# A nanobody against a MafI family immunity protein

A tyrosine projected from a helix of the target, a MafI family immunity protein from Pseudonocardiaceae, and met aromatic side chains from the starting nanobody. Acidic residues and a hydrophobic patch lay nearby. All structures and binding effects described here were predicted by computation, and none was measured.

Target sequence: MSVESMRIIMNGLVDRLHPGLPGSALGDVLDQLIYLTDDNGSDLLQVCREWIRGSDLRRADAALSLSEVFLFNTREDLEAELGAAADRWPELAPRVAKILNDWDRIQPD

Starting nanobody: QVQLVESGGGLVQAGGSLRLSCAASGFTSEDYPMAWFRRAPGKEREFVAAIGRSSRYLFYTDSVKGRFTISRDHAKNTVSLQMNSLRPEDTAVYYCAALGLGLYGREPEDYDYWGQGTRVTVSA

Folding the sequences together gives this model.
Amino acid sequence: MSVESMRIIMNGLVDRLHPGLPGSALGDVLDQLIYLTDDNGSDLLQVCREWIRGSDLRRADAALSLSEVFLFNTREDLEAELGAAADRWPELAPRVAKILNDWDRIQPD
Amino acid sequence: QVQLVESGGGLVQAGGSLRLSCAASGFTSEDYPMAWFRRAPGKEREFVAAIGRSSRYLFYTDSVKGRFTISRDHAKNTVSLQMNSLRPEDTAVYYCAALGLGLYGREPEDYDYWGQGTRVTVSA
């Protein structure tokens, strides 16, 4: 499975989402796909990163709804990338703050 | 300091049951995906089961599906593996593992924290 395949699938999910629902309604579906795909969610995570960097609120909202993994592998990248999304869409700022707080809280003692 | 301590291993006859527990300290077990691996005599560690951070996402290697159940007890900060209908080929040292902030995986190299293991012997 290539990242292009996963991109087509994930865009299809957003395009078929009921128009009255926010992108975050896809959260549980995306979380589950991390565990069900043959690359352990690697291509899915790449697409979510593209969505965070993109221009579509609904896709960014969906990507930020992931709860099983963090979208970026360092605190610096997570803060920079998600912060830029919160600057573009202030309504996402509380979710971004929660994600950063979760990163800081779960560090081992 | 992160520590994982397995318990509940022992000797059991084929068809029997055991419940393994993994006590976590130094972190909250629901903040990390967690897994059980096993190492049979003369073999490499192999994936047995995993539980996601939310405890709603459970995964099993094919040979244990329907027989083993992974679960989490938030109050005790433990992850358990209920093993039913045990077979001699389930004989192994069972290890509890926790994934750090990376992606879920089924290889031992994907997990950051490990217990010392608990021995399970299933006699014919």

Numbering ran sequentially along each chain, without an antibody scheme. The tyrosine was target Y35, contacted by the binder's CDR2 and CDR3 loops. Each design made replacements in the incumbent, the best binder predicted up to that point.

1. R56→S/F59→V/R106→L altered a CDR2 salt bridge to target D28, a ring resting on target Y35 and L36, and a CDR3 arginine grazing target Y35 and N40. Relative to the incumbent, this made a poorer predicted binder. No reliable pose emerged. Losing the charge pair or the ring could explain the decline.

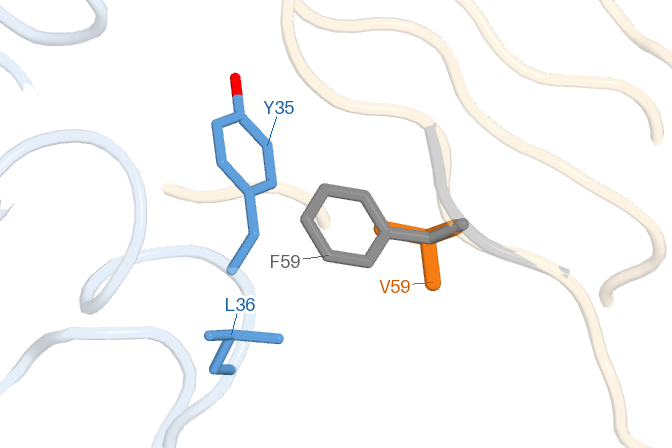
F59→V laid onto the earlier pose, with the old side chain gray, the new one orange, and target Y35 and L36 blue. Each close-up shows one of several predicted models, with close polar atoms joined by dashes; the text follows the consensus of the predictions, so the two can differ.

2. L101→R changed a CDR3 leucine lying against target F70, W103 and I106. With it installed, the binder was predicted to be about equivalent, and the incumbent stayed. Arginine kept that packing and hydrogen-bonded to the backbone of target W103 and I106. Binder Y32 gained packing against target I106, while binder V2 lost target P108, so gains and losses may have cancelled.

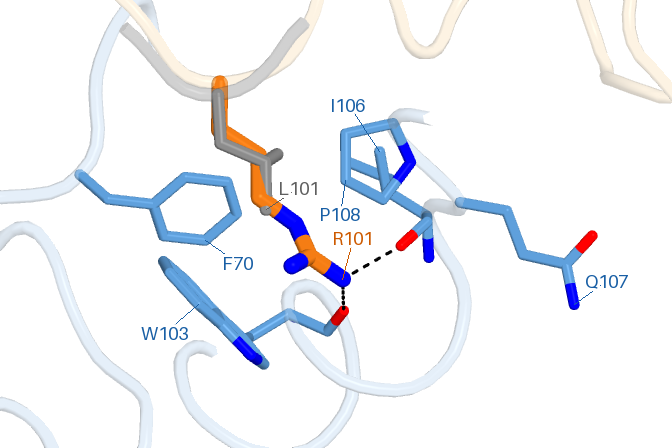
L101→R beside target F70, W103, I106 and P108.

3. Y57→E replaced a CDR2 tyrosine that hydrogen-bonded to the target's D28 backbone and lay across its D31, Q32, Y35 and E68. The replacement seemed to diminish predicted affinity greatly. The binder could not be placed with confidence. Glutamate probably sacrificed broad ring contact while bringing negative charge among carboxylates.

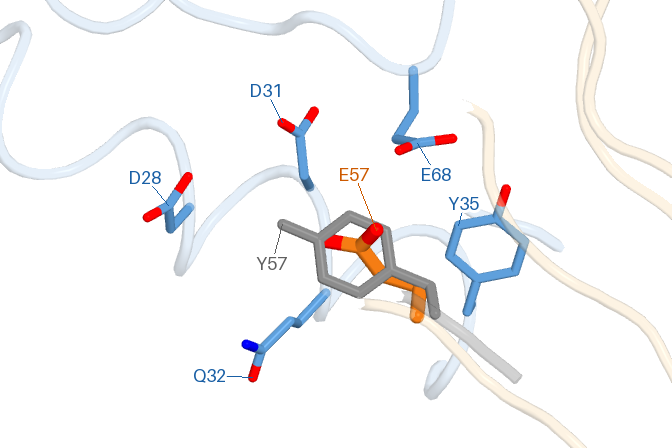
Y57→E among target D28, D31, Q32, Y35 and E68.

4. R53→Y/L103→I/R106→I changed a CDR2 arginine hydrogen-bonded to target S67 and E68, a CDR3 leucine against target S42 and L45, and the arginine skirting target Y35 and N40. The variant gave a large predicted affinity loss. Its geometry was uncertain, but removing positive charge beside target E68 was a plausible contributor.

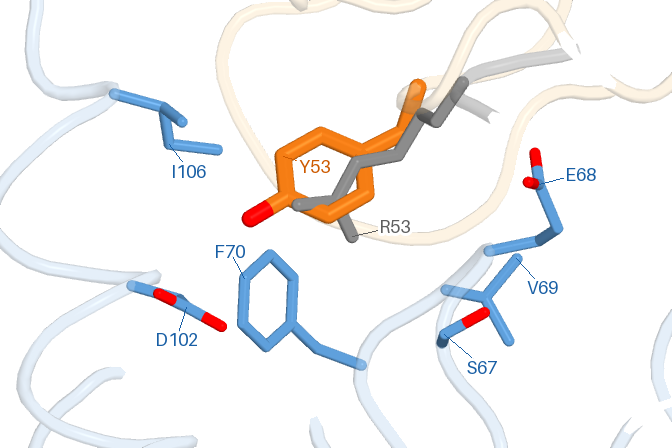
R53→Y near target S67, E68 and F70.

5. D31→I/Y57→T/L103→D involved the CDR1 salt bridge to target R105, the ring spanning the target's Y35 helix, and the leucine against target S42 and L45. Compared with the incumbent, this made a far poorer predicted binder. No dependable pose was found. A broken charge pair, a smaller packing surface and a partly buried carboxylate could each have been costly.

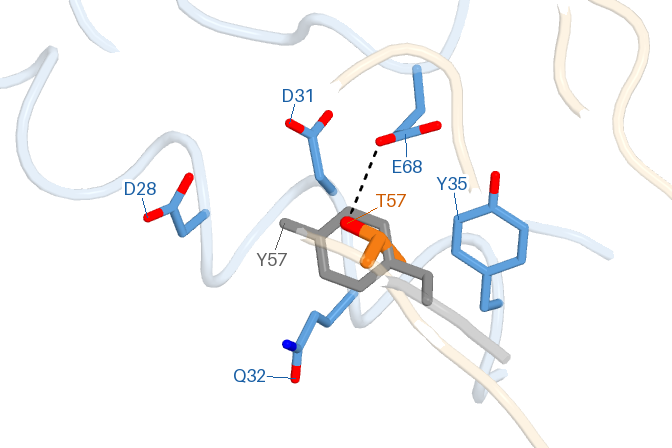
Y57→T facing target D31, Q32 and Y35.

6. G52→S/S54→N/D110→E changed a CDR2 glycine in marginal contact with target Y35 and E68, a serine hydrogen-bonded to that glutamate, and a CDR3 aspartate without a steady partner. With these installed, the binder was predicted to be far inferior. Its placement remained unresolved. Both CDR2 side chains grew, possibly crowding the loop against target E68.

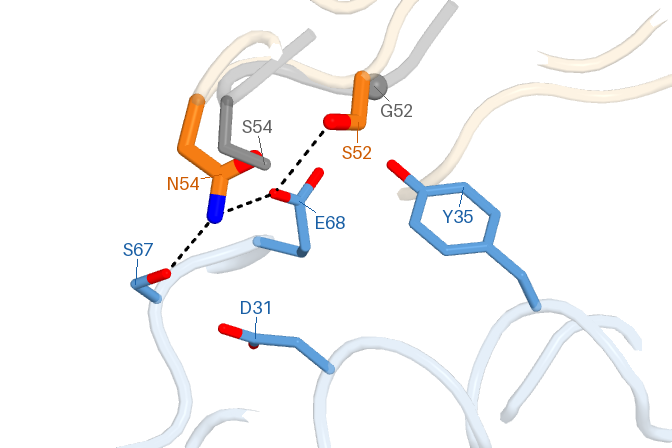
G52→S/S54→N near target Y35, S67 and E68.

7. D31→R/S54→R/Y57→Q replaced the aspartate paired with target R105, the serine bonded to target E68, and the tyrosine over target Q32 and Y35. Together they appeared to diminish computed affinity sharply. New contacts could not be assigned. Charge reversal opposite target R105 may have been repulsive, and glutamine offered no aromatic face.

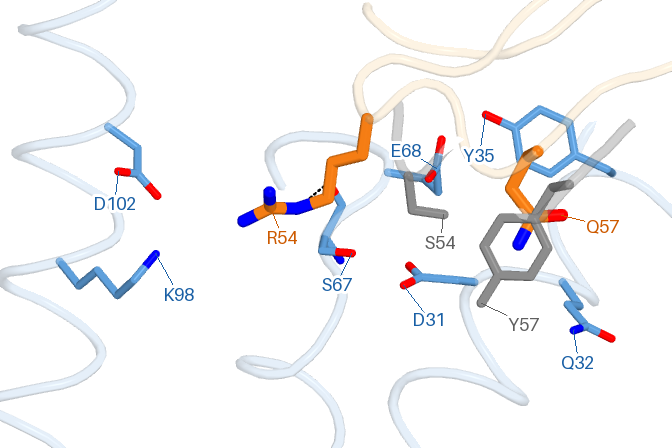
S54→R/Y57→Q with target Q32, Y35 and E68.

8. G26→P/D31→E/G52→V altered a CDR1 glycine brushing target P108 and D109, the partner of target R105, and the glycine near target Y35 and E68. The result was a large predicted affinity loss. No trustworthy pose was obtained. Since glutamate preserved the charge, its extra length or the lost compactness and flexibility of the glycines seemed likelier causes.

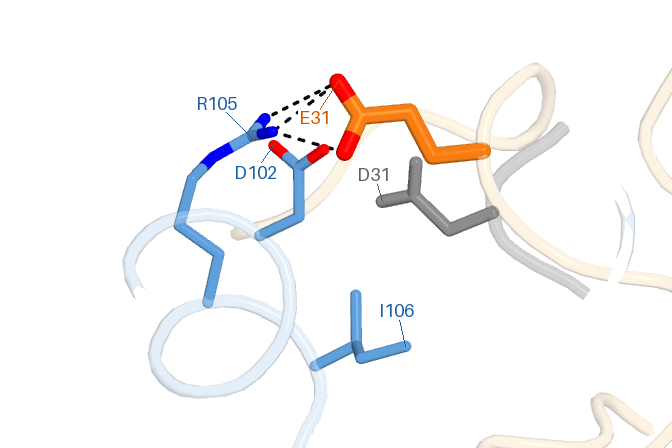
D31→E beside target D102, R105 and I106.

9. D31→R/R53→F/F59→Y changed the salt bridge to target R105, the arginine engaging target S67 and E68, and the ring on target Y35 and L36. Against the incumbent, this made a poorer predicted binder. The modelled complex was too uncertain to interpret, although both charge changes could have spoiled the electrostatic match.

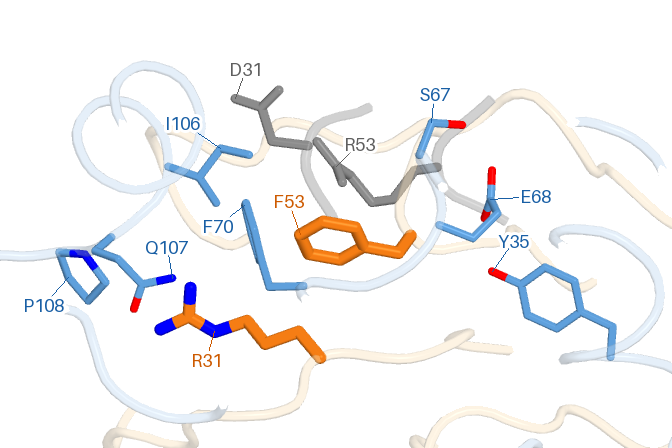
D31→R/R53→F near target S67, E68 and I106.

10. P33→I/Y57→F/Y104→F replaced a CDR1 proline scarcely reaching target Y35 and E68, the tyrosine bonded to the target's D28 backbone, and a CDR3 tyrosine against target Y35. With these installed, the binder was predicted to be far superior, and it became the incumbent. All three new side chains packed against target Y35. Binder F57 traded its hydrogen bond for packing on target D28, and binder F104 reached target N40, which also gained a hydrogen bond from binder R106. Binder R53 moved its hydrogen bond from the backbone of target S67 to that of E68 and no longer lay close to target R105. A more hydrophobic enclosure of target Y35 probably helped, but no single replacement could be credited.

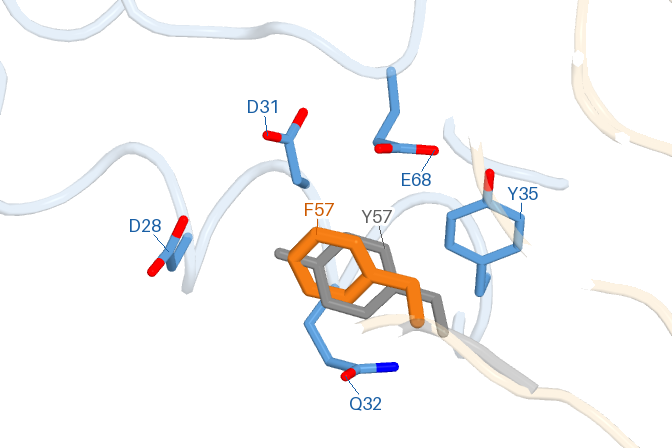
Y57→F against target D28, D31, Q32, Y35 and E68.

11. R53→N shortened the arginine that packed against and hydrogen-bonded to target E68. It seemed to diminish predicted affinity severely. No convincing pose remained. Asparagine could still form hydrogen bonds, but presumably lacked the reach and charge suited to this acidic loop.

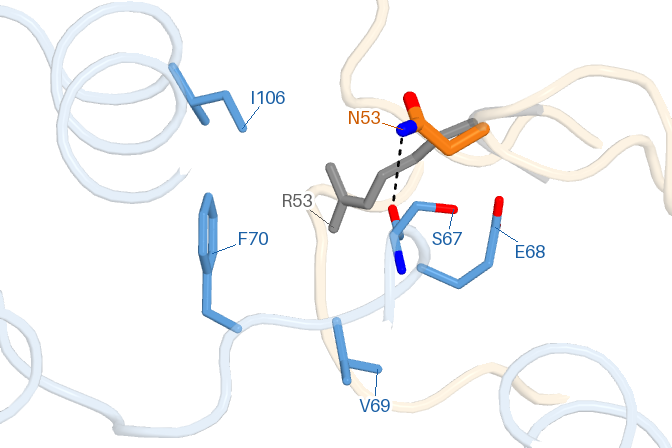
R53→N beside target S67, E68 and V69.

12. G102→R added a side chain at a CDR3 position with no steady target contact. The variant gave a predicted affinity gain and was carried forward. Arginine found no lasting partner either, so contacts did not explain the result. Longer-range attraction to the acidic target was one possibility.

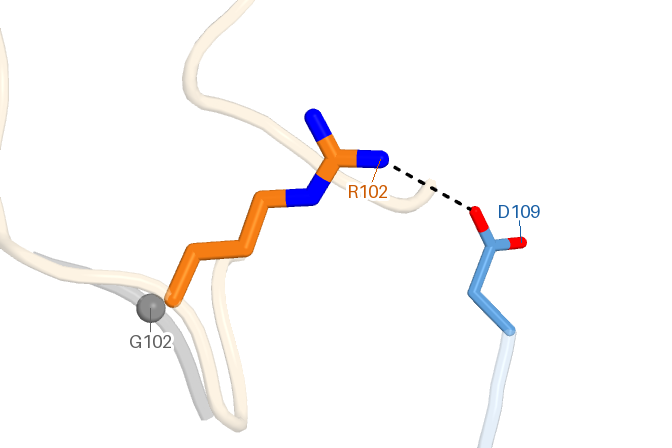
G102→R with target D109.

13. Y32→N/I33→R/R53→K changed a CDR1 tyrosine touching target I106 and the Q107 backbone, the isoleucine on target Y35, and the arginine at target E68. Relative to the incumbent, this made a weaker predicted binder. Binder N32 had no stable contact, binder R33 left target Y35 for the E68 backbone, and binder K53 bonded to target S67 and E68. Target N40 lost its packing with binder F104 and its bond to binder R106, gaining a bond to the F104 backbone. The new polar contacts apparently did not repay the lost packing.

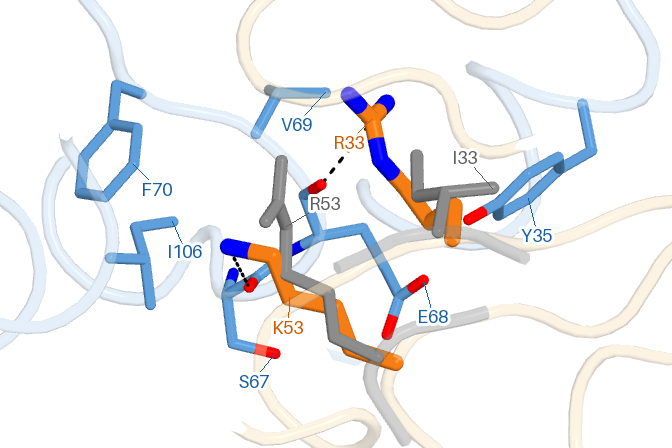
I33→R/R53→K near target Y35, S67 and E68.

14. G100→L enlarged a CDR3 glycine that lightly touched target F70 and I106. With it installed, the binder was predicted to be inferior. Leucine reached target P108, but binder R53 lost its hydrogen bond to the target's E68 backbone. The added bulk may have disturbed the seating of CDR2.

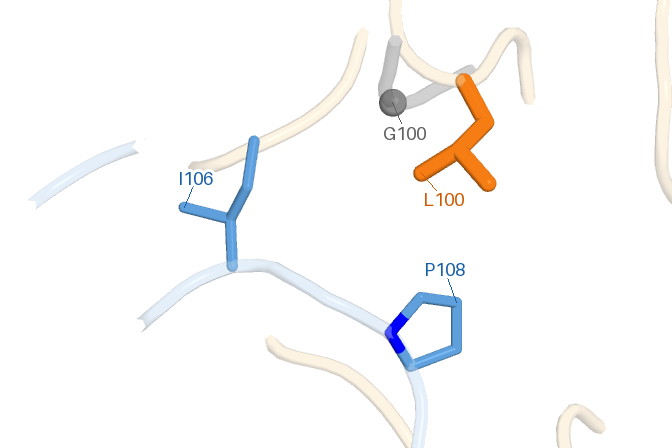
G100→L beside target I106 and P108.

15. L101→R again replaced the leucine on target F70, W103 and I106, now in a binder carrying the replacements of designs 10 and 12. It appeared to enhance predicted affinity and was retained. As in design 2, arginine preserved the packing and bonded to the backbone of target W103 and I106. This time no contact was lost elsewhere, which may have let those bonds yield a net benefit.

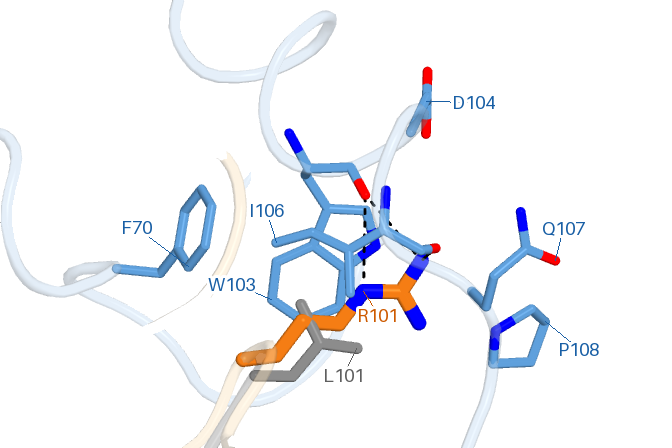
L101→R against target F70, W103 and I106.

16. G52→S/F57→Y/L103→P altered the glycine near target Y35 and E68, the ring covering target D28, D31, Q32, Y35 and E68, and the leucine on target S42, L45 and V69. The variant showed a predicted affinity loss. The pose shifted: binder S52 met target Y35, binder Y57 bonded to target Q32 and rested on target Y35 and L36, and binder P103 kept only target V69. CDR1 contacts also rearranged. The narrower packing probably outweighed a new salt bridge between binder R53 and target E68.

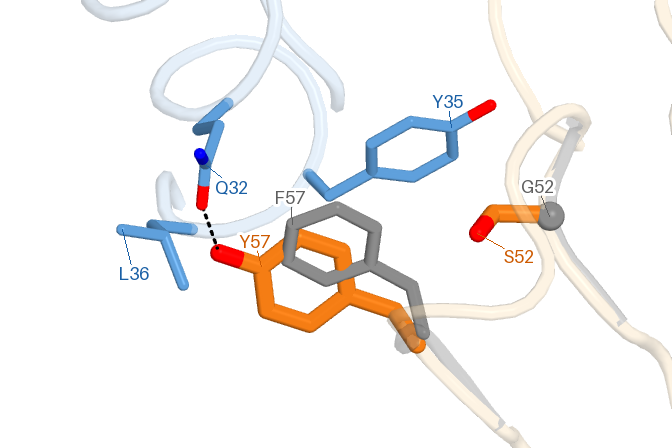
G52→S/F57→Y with target Q32, Y35 and L36, the old binder laid onto the new pose.

Design 15 was the best overall, carrying P33→I/Y57→F/L101→R/G102→R/Y104→F. It was predicted to bind far better than the starting nanobody, with a confidently modelled interface.

Final nanobody: QVQLVESGGGLVQAGGSLRLSCAASGFTSEDYIMAWFRRAPGKEREFVAAIGRSSRFLFYTDSVKGRFTISRDHAKNTVSLQMNSLRPEDTAVYYCAALGRRLFGREPEDYDYWGQGTRVTVSA

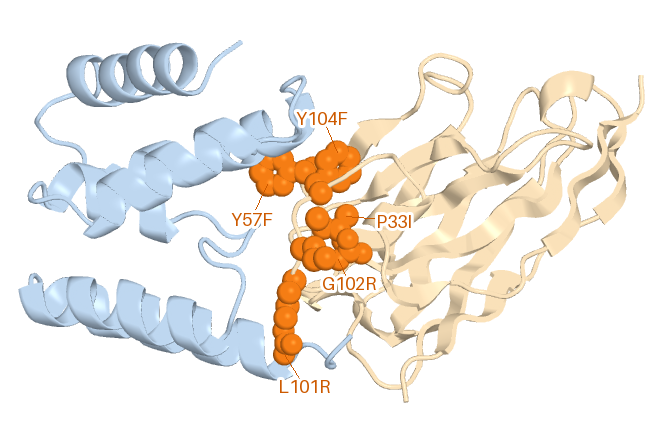
The final complex, with the target pale blue, the binder pale orange, and side chains differing from the start as orange spheres.

The predictions favored hydrophobic side chains around target Y35, supplied jointly by binder I33, F57 and F104, with binder L103 covering target S42, L45 and V69. Polar anchors flanked this core: binder R53 and S54 at target E68, binder R56 at target D28, and binder D31 at target R105. At binder position 101, they favored arginine in the later background, its long chain packing on target F70, W103 and I106 while its tip bonded to backbone. Arginine was also preferred at binder position 102, without a steady partner.

The clearest things to avoid in the binder, each tested alone, were glutamate at 57, asparagine at 53 and leucine at 100. Designs that replaced binder D31, G52, S54 or L103 also lost predicted affinity, although those replacements always came with others and their individual costs remained unknown.